The target is a bacterial CN hydrolase domain-containing protein.

Target sequence: MGRHPVVKSGIVQFDVCLGEIDHNLAVAKRLITSLARKGVQLVLLPEMWSTGFVNDSLEELSETTPEILEELMRLAKKRQLTIIGSLPEKRVDGIYNTAYVVDRGVVCAEYRKVHLFTPTSEDKYFKSGRNAVVANTSLGRIGLMICYDLRFPELCRALALKGAEIIAVVAQWPAARVSHWDVLLKARAVENQVFVLGANRSGRDDELIYAGHSRLVSPYGEVLARAARRSATISATIDLSVLEQTRKQIPCLEQRVPEAYE

Starting minibinder sequence: MLDEDDEIDRVIKYLAREYGWEGVEPIVAVPAEFADGTLAYEIEYETEEREAEFNVEIKDGVATVTDEDGNVESFPLTADD

Predicted structure:
């Protein structure tokens, strides 16, 4: 039967300018439009792509997120896209680092980063989420992860067991740990038999140099497309029918013995 | 030896100088690596007045640039380029 969506997927890797929302939005829209003209249907943006981590002004800057989402909804509807990236979400109880899934003009899912990175005091400015999220999109089931989440195999496995076909990882991952980024993306793809799309920022801010190294990885661990450190776009066609084939050959998800792992 | 970022930066510098794009930030699209290890780039320039696209292949330290008219040139990417 028709379990055969072919999804041309892309990633925007760019140098997020701290606190410069209008600039960052203009750059993101330009790069998304370039990918759309090449037939890309799914586009990932980095973590906190509108603001970067500007903790002193976080509350003020988070007020712009609804307007940014309206812009993304219009673009995604016009170009028939699914767009994923994280933004600061202001709520009554605090501010979350939230990945939004904009699918053809609607926000269809929101994932609040579960694992906050305490060495940079992320936990002092953001509240953590408490739920794993798999988005049901026009392009398939997409599990959501943000940056530091990548270090936690338990979350990616939970997403896979919830039916994720693609894992979207949006990040501002430092250059000093690029080798961890590269190996973890592959590991998550292979061990869970899913596609993993890792979208990282490039460039630097006052505190860190960022790795770039955005990648699309197959369930066999093959890197289908990759960027180096600099700003770039990447894309590749992914065939979700590969998942069923892979899982028939090596049915490791079915062969788990959870009572042994307690 | 030049890494990938240094190599593409040299190509961008060449395009800026030889094709008149100084001061214009390009979009660098990295579509795919060919089976023989050739890296392929699409480099796009756009201003209000003009636009251009270049296809760039890099293999073994040599860049091959193809413009929109199909003109092809190749040059080595070394420290003295």
């Amino acid at each position: 039967m028709g379990r055969h969506p072919v999804v041309k997927s892309g990633i925007v890797q760019f140098d997020v300018c701290l606190g410069e929302i209008d600039h960052n939005l203009a750059v993101a829209k330009r790069l998304i439009t370039s990918l759309a003209r090449k037939g890309v249907q799914l586009v990932l943006l980095p973590e906190m792509w509108s603001t970067g981590f500007v903790n002193d002004s976080l509350e003020e800057l988070s007020e712009t997120t609804p307007e940014i989402l309206e812009e993304l909804m219009r673009l995604a509807k016009k170009r028939q896209l699914t767009i994923i990236g994280s933004l600061p979400e202001k709520r009554v109880d605090g501010i979350y680092n939230t990945a939004y899934v904009v699918d053809r003009g609607v926000v269809c899912a929101e994932y609040r980063k579960v694992h906050l990175f305490t060495p940079t005091s992320e936990d002092k400015y953001f509240k953590s989420g408490r739920n794993a999220v798999v988005a049901n999109t026009s392009l398939g089931r997409i599990g959501l992860m943000i940056c530091y989440d990548l270090r936690f195999p338990e979350l990616c496995r939970a997403l896979a067991l919830k039916g994720a076909e693609i894992i979207a990882v949006v990040a501002q991952w430092p250059a000093a740990r690029v080798s961890h980024w590269d190996v973890l993306l592959k590991a998550r793809a292979v061990e869970n038999q899913v596609f993993v799309l890792g979208a990282n920022r490039s460039g630097r801010d006052d505190e860190l140099i960022y790795a770039g190294h955005s990648r699309l990885v197959s369930p066999y661990g093959e890197v289908l497309a990759r960027a180096a450190r600099r700003s770039a776009t990447i894309s590749a066609t992914i065939d979700l029918s590969v998942l069923e084939q892979t899982r028939k050959q090596i049915p490791c998800l079915e062969q788990r013995v959870p009572e042994a792992y307690e | 030896m030049l890494d990938e970022d240094d190599e593409i930066d040299r190509v961008i510098k060449y395009l800026a100088r030889e094709y008149g794009w100084e001061g214009v930030e390009p979009i660098v699209a990295v579509p795919a690596e060919f089976a023989d290890g050739t890296l392929a780039y699409e480099i796009e320039y756009e201003t209000e007045e003009r636009e251009a696209e270049f296809n760039v292949e890099i293999k073994d330290g040599v860049a091959t640039v193809t413009d929109e008219d199909g003109n092809v040139e190749s040059f080595p990417l070394t420290a003295d380029d």

All structures and binding outcomes here are predictions, with no experimental measurements behind them.

## Trial 1: Glu42, Ser74, Ala79

The binder receives isoleucine in place of Glu42 and glutamate in place of both Ser74 and Ala79. Only Glu42, on strand 2, has a steady partner, forming a salt bridge with target Lys38. The computed result is far weaker binding, so the starting design remains the parent sequence. No reliable binding pose emerges. Losing the charge pair is a plausible cause, though the substitutions are not tested separately.

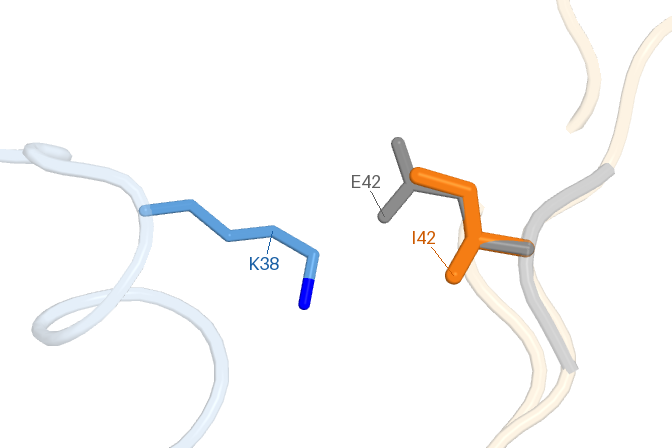
Isoleucine in place of Glu42, overlaid on the parent pose near target Lys38, with the old side chain gray, the new one orange and the target blue. Only one of the repeated predictions is pictured each time, with dashes for its possible hydrogen bonds; the text goes by what most predictions agree on, which may be fewer bonds.

## Trial 2: Asp5, Leu39

Glutamate goes in place of Asp5 and aspartate in place of Leu39. From helix 1, Asp5 hydrogen-bonds to the target backbone at Arg229 and Arg230, and also packs and pairs its charge with Arg229. Leu39, on strand 2, grazes target Arg226. This variant is predicted to be a much looser binder than the parent sequence and is dropped. Its placement is uncertain. Glutamate keeps the charge but may be too long for those hydrogen bonds, and a charge at position 39 could disturb the binder's sheet.

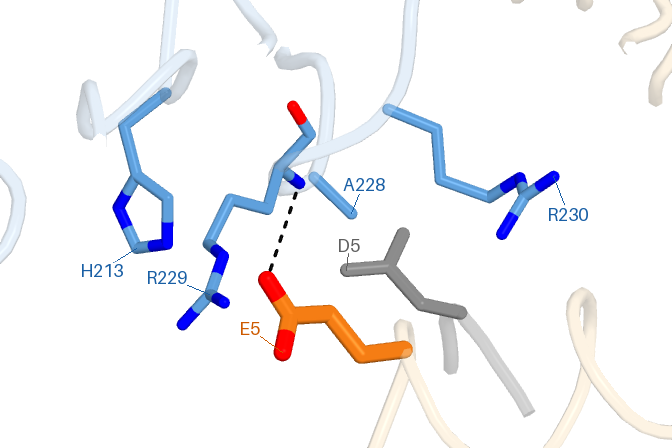
Glutamate in place of Asp5, with target His213, Ala228, Arg229 and Arg230.

## Trial 3: Ile27, Glu46

Here we have alanine in place of Ile27, which rests against target Arg30 and Leu31 from strand 1, and serine in place of Glu46, which brushes target Arg37 from strand 2. With these, the modelled complex seems far more loosely bound, and neither is kept. The binder finds no convincing position, perhaps because alanine is too small to cover the target helix.

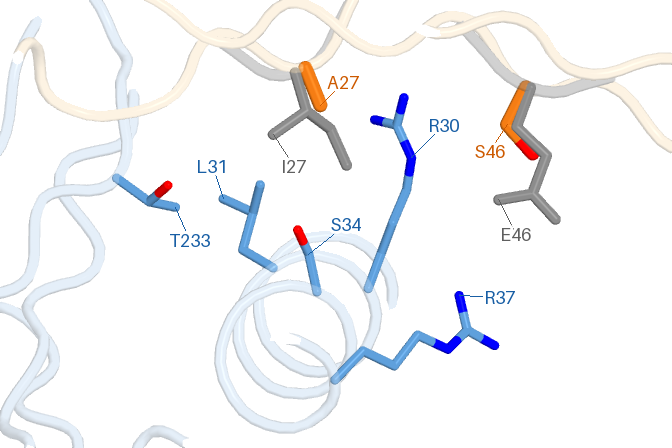
Alanine in place of Ile27 and serine in place of Glu46, overlaid on the parent pose near target Arg30, Leu31 and Arg37.

## Trial 4: Pro31, Glu57, Asn71

This trial puts isoleucine in place of Pro31, arginine in place of Glu57 and aspartate in place of Asn71. Pro31, on strand 1, just reaches target Ser235, while the others have no steady contact. Once these are introduced, the predicted interaction strengthens, and all three enter the parent sequence.

Ile31 lies against target Lys38, and binder Glu33 gains a salt bridge to target Arg226. Arg57 and Asp71 stay out of the interface. Removing proline may let the strand settle better, although no substitution can be credited alone.

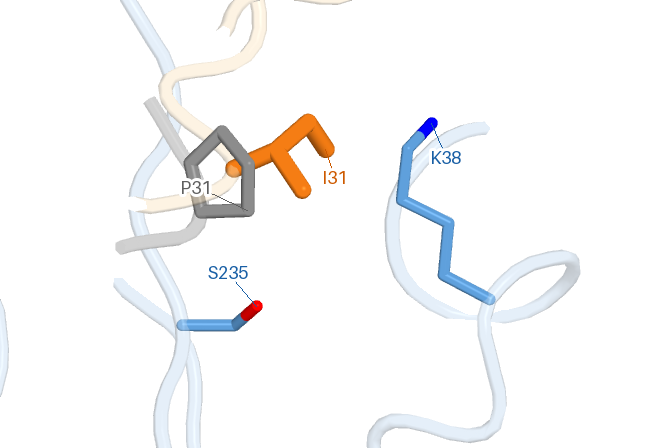
Isoleucine in place of Pro31, with target Lys38 and Ser235.

## Trial 5: Val28, Val30, Glu42

The binder takes isoleucine in place of Val28, alanine in place of Val30 and leucine in place of Glu42. Both valines pair backbone to backbone with target Thr233, and they touch target Ala232 and Ile234 respectively. Glu42 bridges to target Lys38. The variant shows a large loss of predicted affinity and is set aside.

Ile28 keeps its contacts and adds target Arg230 and Ser231, but Ala30 loses its strand pairing and Leu42 has no steady partner. Elsewhere, binder Ile12 and Glu25 gain target Arg230, while Ile27 slips from target Arg30 and Glu44 from target Ser34. The new contacts apparently cannot repay those lost.

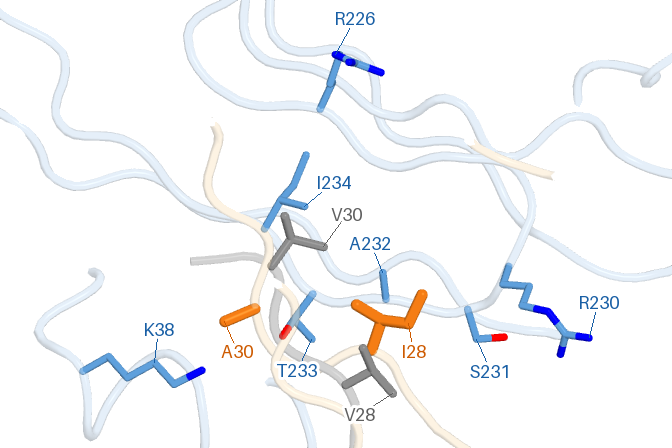
Isoleucine in place of Val28 and alanine in place of Val30, along target Arg230 to Ile234.

## Trial 6: Asp5, Glu25

Tyrosine goes in place of Asp5, which grips the target loop at Arg229 and Arg230, and leucine in place of Glu25, a loop residue whose backbone hydrogen-bonds to target Arg30. If we introduce both, we see far looser predicted binding, so the parent sequence stands. No dependable pose is found. As with glutamate earlier, the target loop may not accept a substitute for the short aspartate.

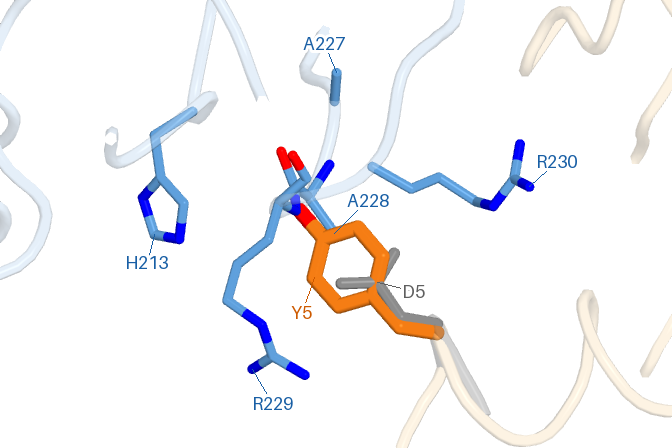
Tyrosine in place of Asp5, overlaid on the parent pose near target Arg229 and Arg230.

## Trial 7: Asp9, Val30

Threonine goes in place of both Asp9, the helix 1 salt-bridge partner of target Arg230, and Val30, which meets target Thr233 and Ile234. Binding is computed to be far weaker, and both are discarded. The new contacts cannot be assigned. Threonine removes a charge at position 9 and puts a hydroxyl into a nonpolar contact at position 30, and either could be responsible.

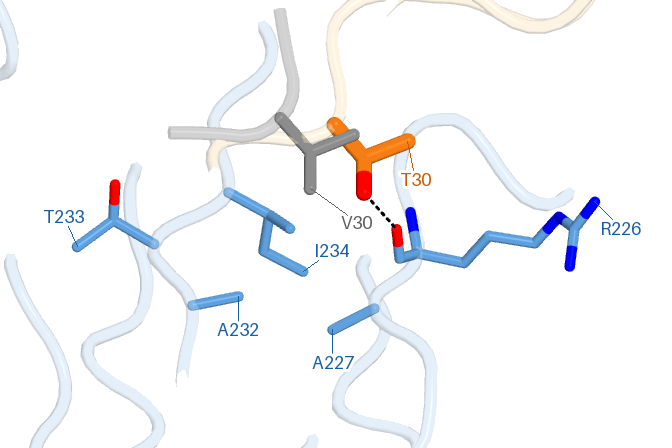
Threonine in place of Val30, with target Arg226, Thr233 and Ile234.

## Trial 8: Glu4, Glu33, Glu44

We now have lysine in place of Glu4, histidine in place of Glu33 and glutamine in place of Glu44. Glu4 and Glu33 form salt bridges with target Arg226, and Glu4 also touches target Ala228. Glu44 pairs with target Lys38 and hydrogen-bonds to target Ser34. The result is predicted to be a looser binder than the parent sequence, which is retained.

Lys4 only skims Ala228, His33 packs and hydrogen-bonds with Arg226, and Gln44 keeps the bond to Ser34. Their salt bridges are gone, suggesting that neutral hydrogen bonds do not fully replace charge here.

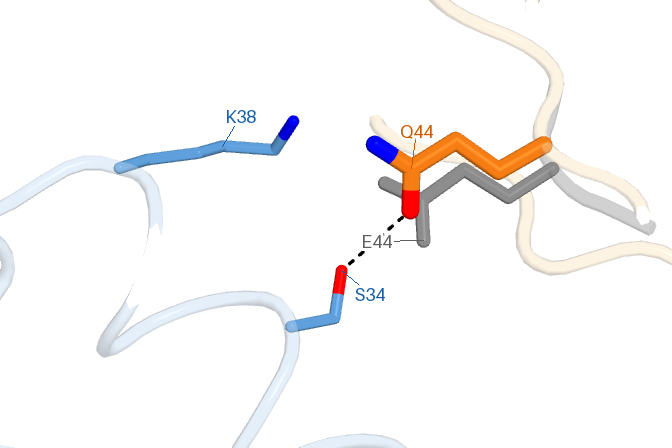
Glutamine in place of Glu44, with target Ser34 and Lys38.

## Trial 9: Asp6, Val30

Glutamate goes in place of Asp6, a helix 1 residue without a steady contact, and methionine in place of Val30, which sits against target Ile234 and pairs with target Thr233. With these, the modelled complex seems more tightly bound, and both join the parent sequence.

Met30 keeps the backbone bond and now leans on target Arg226, although binder Val28 loses its packing with target Ala232. Glu6 remains unengaged. Methionine's reach, which alanine and threonine lack, is a likely explanation but is not isolated.

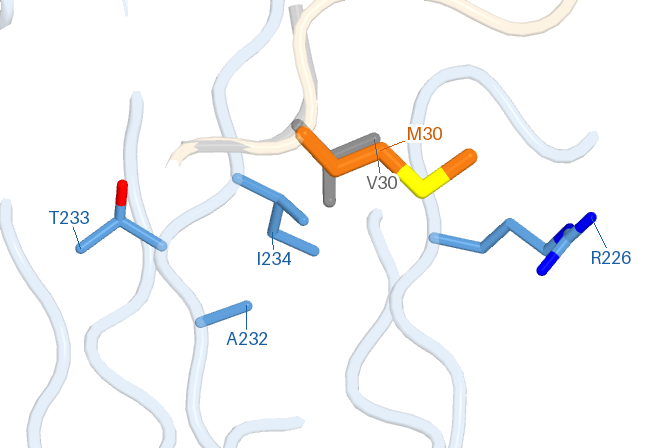
Methionine in place of Val30, with target Arg226, Ala232, Thr233 and Ile234.

## Trial 10: Ile27, Val28

The binder gets tryptophan in place of Ile27, now nestled against target Arg30, Leu31 and Ser34, and histidine in place of Val28, whose backbone pairs with target Thr233. Once they are introduced, the predicted interaction weakens sharply, and neither is kept. There is no trustworthy pose, possibly because the rings are too bulky to let the strands meet.

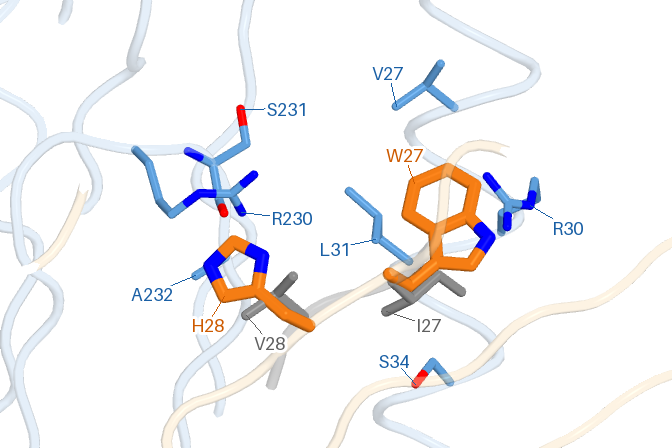
Tryptophan in place of Ile27 and histidine in place of Val28, overlaid on the parent pose near target Arg30, Leu31, Ser34 and Ala232.

## Trial 11: Trp21, Ala79

Phenylalanine goes in place of Trp21 and glutamate in place of Ala79, both loop residues with no lasting target contact. Predicted affinity is about level, and the parent sequence is unchanged. Neither new residue engages the target, and the result suggests that Glu79 is not the main problem in trial 1.

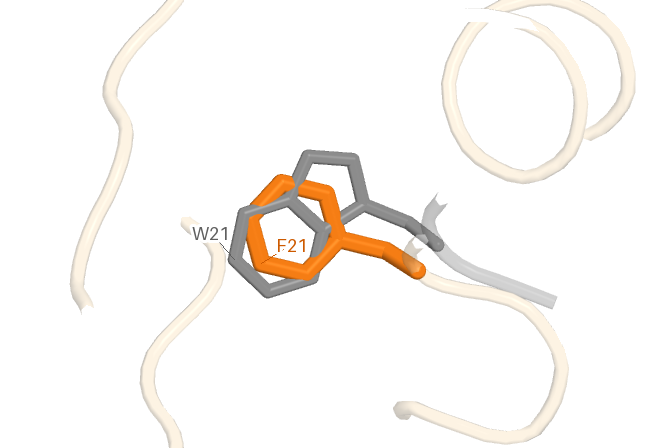
Phenylalanine in place of Trp21, with no target residue close enough to draw.

## Trial 12: Tyr14, Lys59

Arginine goes in place of both Tyr14 on helix 1 and Lys59 on strand 3, neither of which holds the target. If we make these substitutions, we see roughly steady predicted binding, and they are not carried forward. Both arginines also stay outside the interface, which probably explains the indifference.

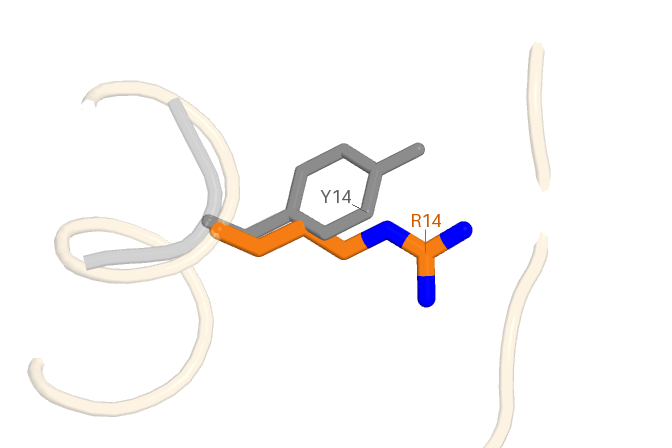
Arginine in place of Tyr14, with no target residue in drawing range.

## Trial 13: Asp5, Ile12, Glu33

This trial puts tryptophan in place of both Asp5 and Glu33, and glutamine in place of Ile12. Asp5 bonds to the target backbone at Arg229 and Arg230, Glu33 pairs with target Arg226, and Ile12 lightly touches target Arg230. Computed binding is much weaker, and the variant is dropped. No clear pose survives, plausibly because two acidic anchors give way to large neutral rings.

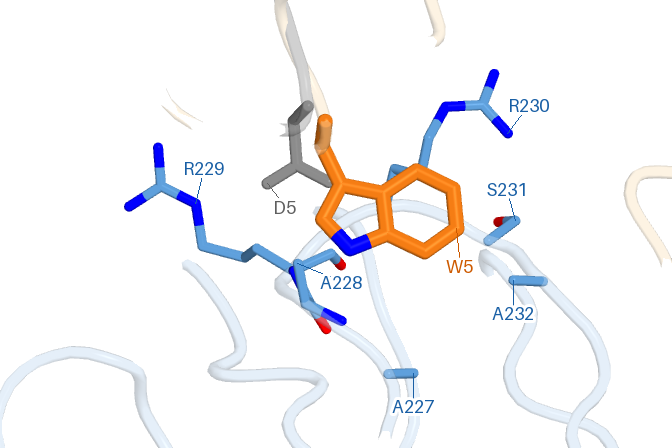
Tryptophan in place of Asp5, overlaid on the parent pose near target Ala227 to Ala232.

## Trial 14: Asp9, Ile27

Asparagine goes in place of Asp9, the partner of target Arg230, and proline in place of Ile27, which covers target Arg30, Leu31 and Ser34. The resulting binder is predicted to be far looser than the parent sequence, which stays. Its position is unresolved. Asparagine cannot form the salt bridge, and proline may distort strand 1 as well as giving up packing.

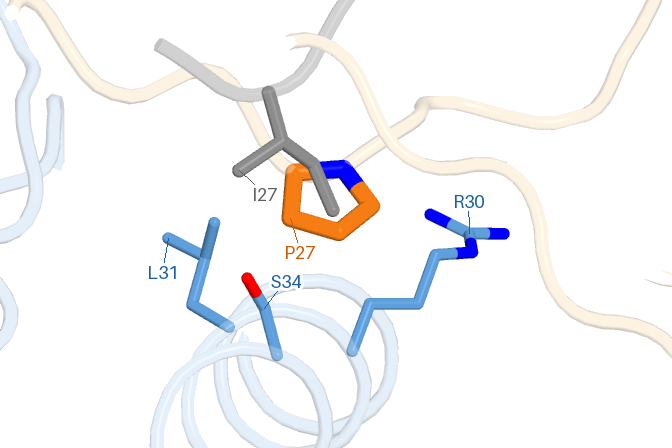
Proline in place of Ile27, with target Arg30, Leu31 and Ser34.

## Trial 15: Trp21, Ala35

The binder takes phenylalanine in place of Trp21 and proline in place of Ala35, both in loops without steady target contacts. With this pair, the modelled complex seems more tightly bound, and both are kept. Neither gains a partner, so contacts do not explain the result. Since Phe21 also appears in the neutral trial 11, loop stiffening by Pro35 is a possibility, but it is untested alone.

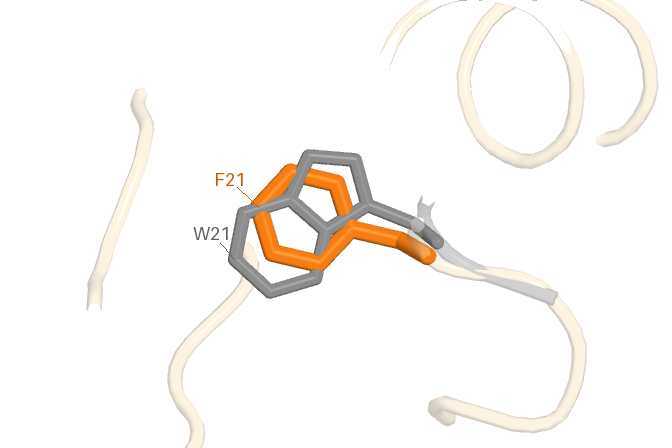
Phenylalanine in place of Trp21, with no target residue near enough to show.

## What the target wants

The best design combines the substitutions of trials 4, 9 and 15: Glu6, Phe21, Met30, Ile31, Pro35, Arg57 and Asp71. It is predicted to bind far better than the start, with a confidently modelled interface.

Final sequence: MLDEDEEIDRVIKYLAREYGFEGVEPIVAMIAEFPDGTLAYEIEYETEEREAEFNVRIKDGVATVTDEDGDVESFPLTADD

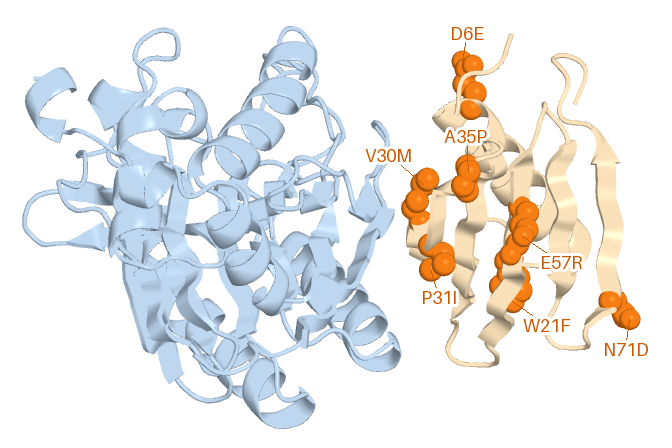
The final complex, with the target pale blue, the binder pale orange and side chains that differ from the start as orange spheres.

The predictions favor a binder strand that pairs with target Thr233 through the backbone of positions 28 and 30. Its preferred side chains are medium-sized and nonpolar: isoleucine at 27 against the target helix, valine at 28, methionine at 30 reaching target Arg226, and perhaps isoleucine at 31.

Around that strand, they favor acids facing the target's basic residues: Glu4 and Glu33 for Arg226, Asp9 for Arg230, and Glu42 and Glu44 for Lys38. The short Asp5 suits the target backbone at Arg229 and Arg230.

They argue against removing those charges, enlarging Asp5, putting alanine, tryptophan or proline at 27, or putting alanine or threonine at 30. Because every trial combines substitutions, these preferences for individual positions remain inferences.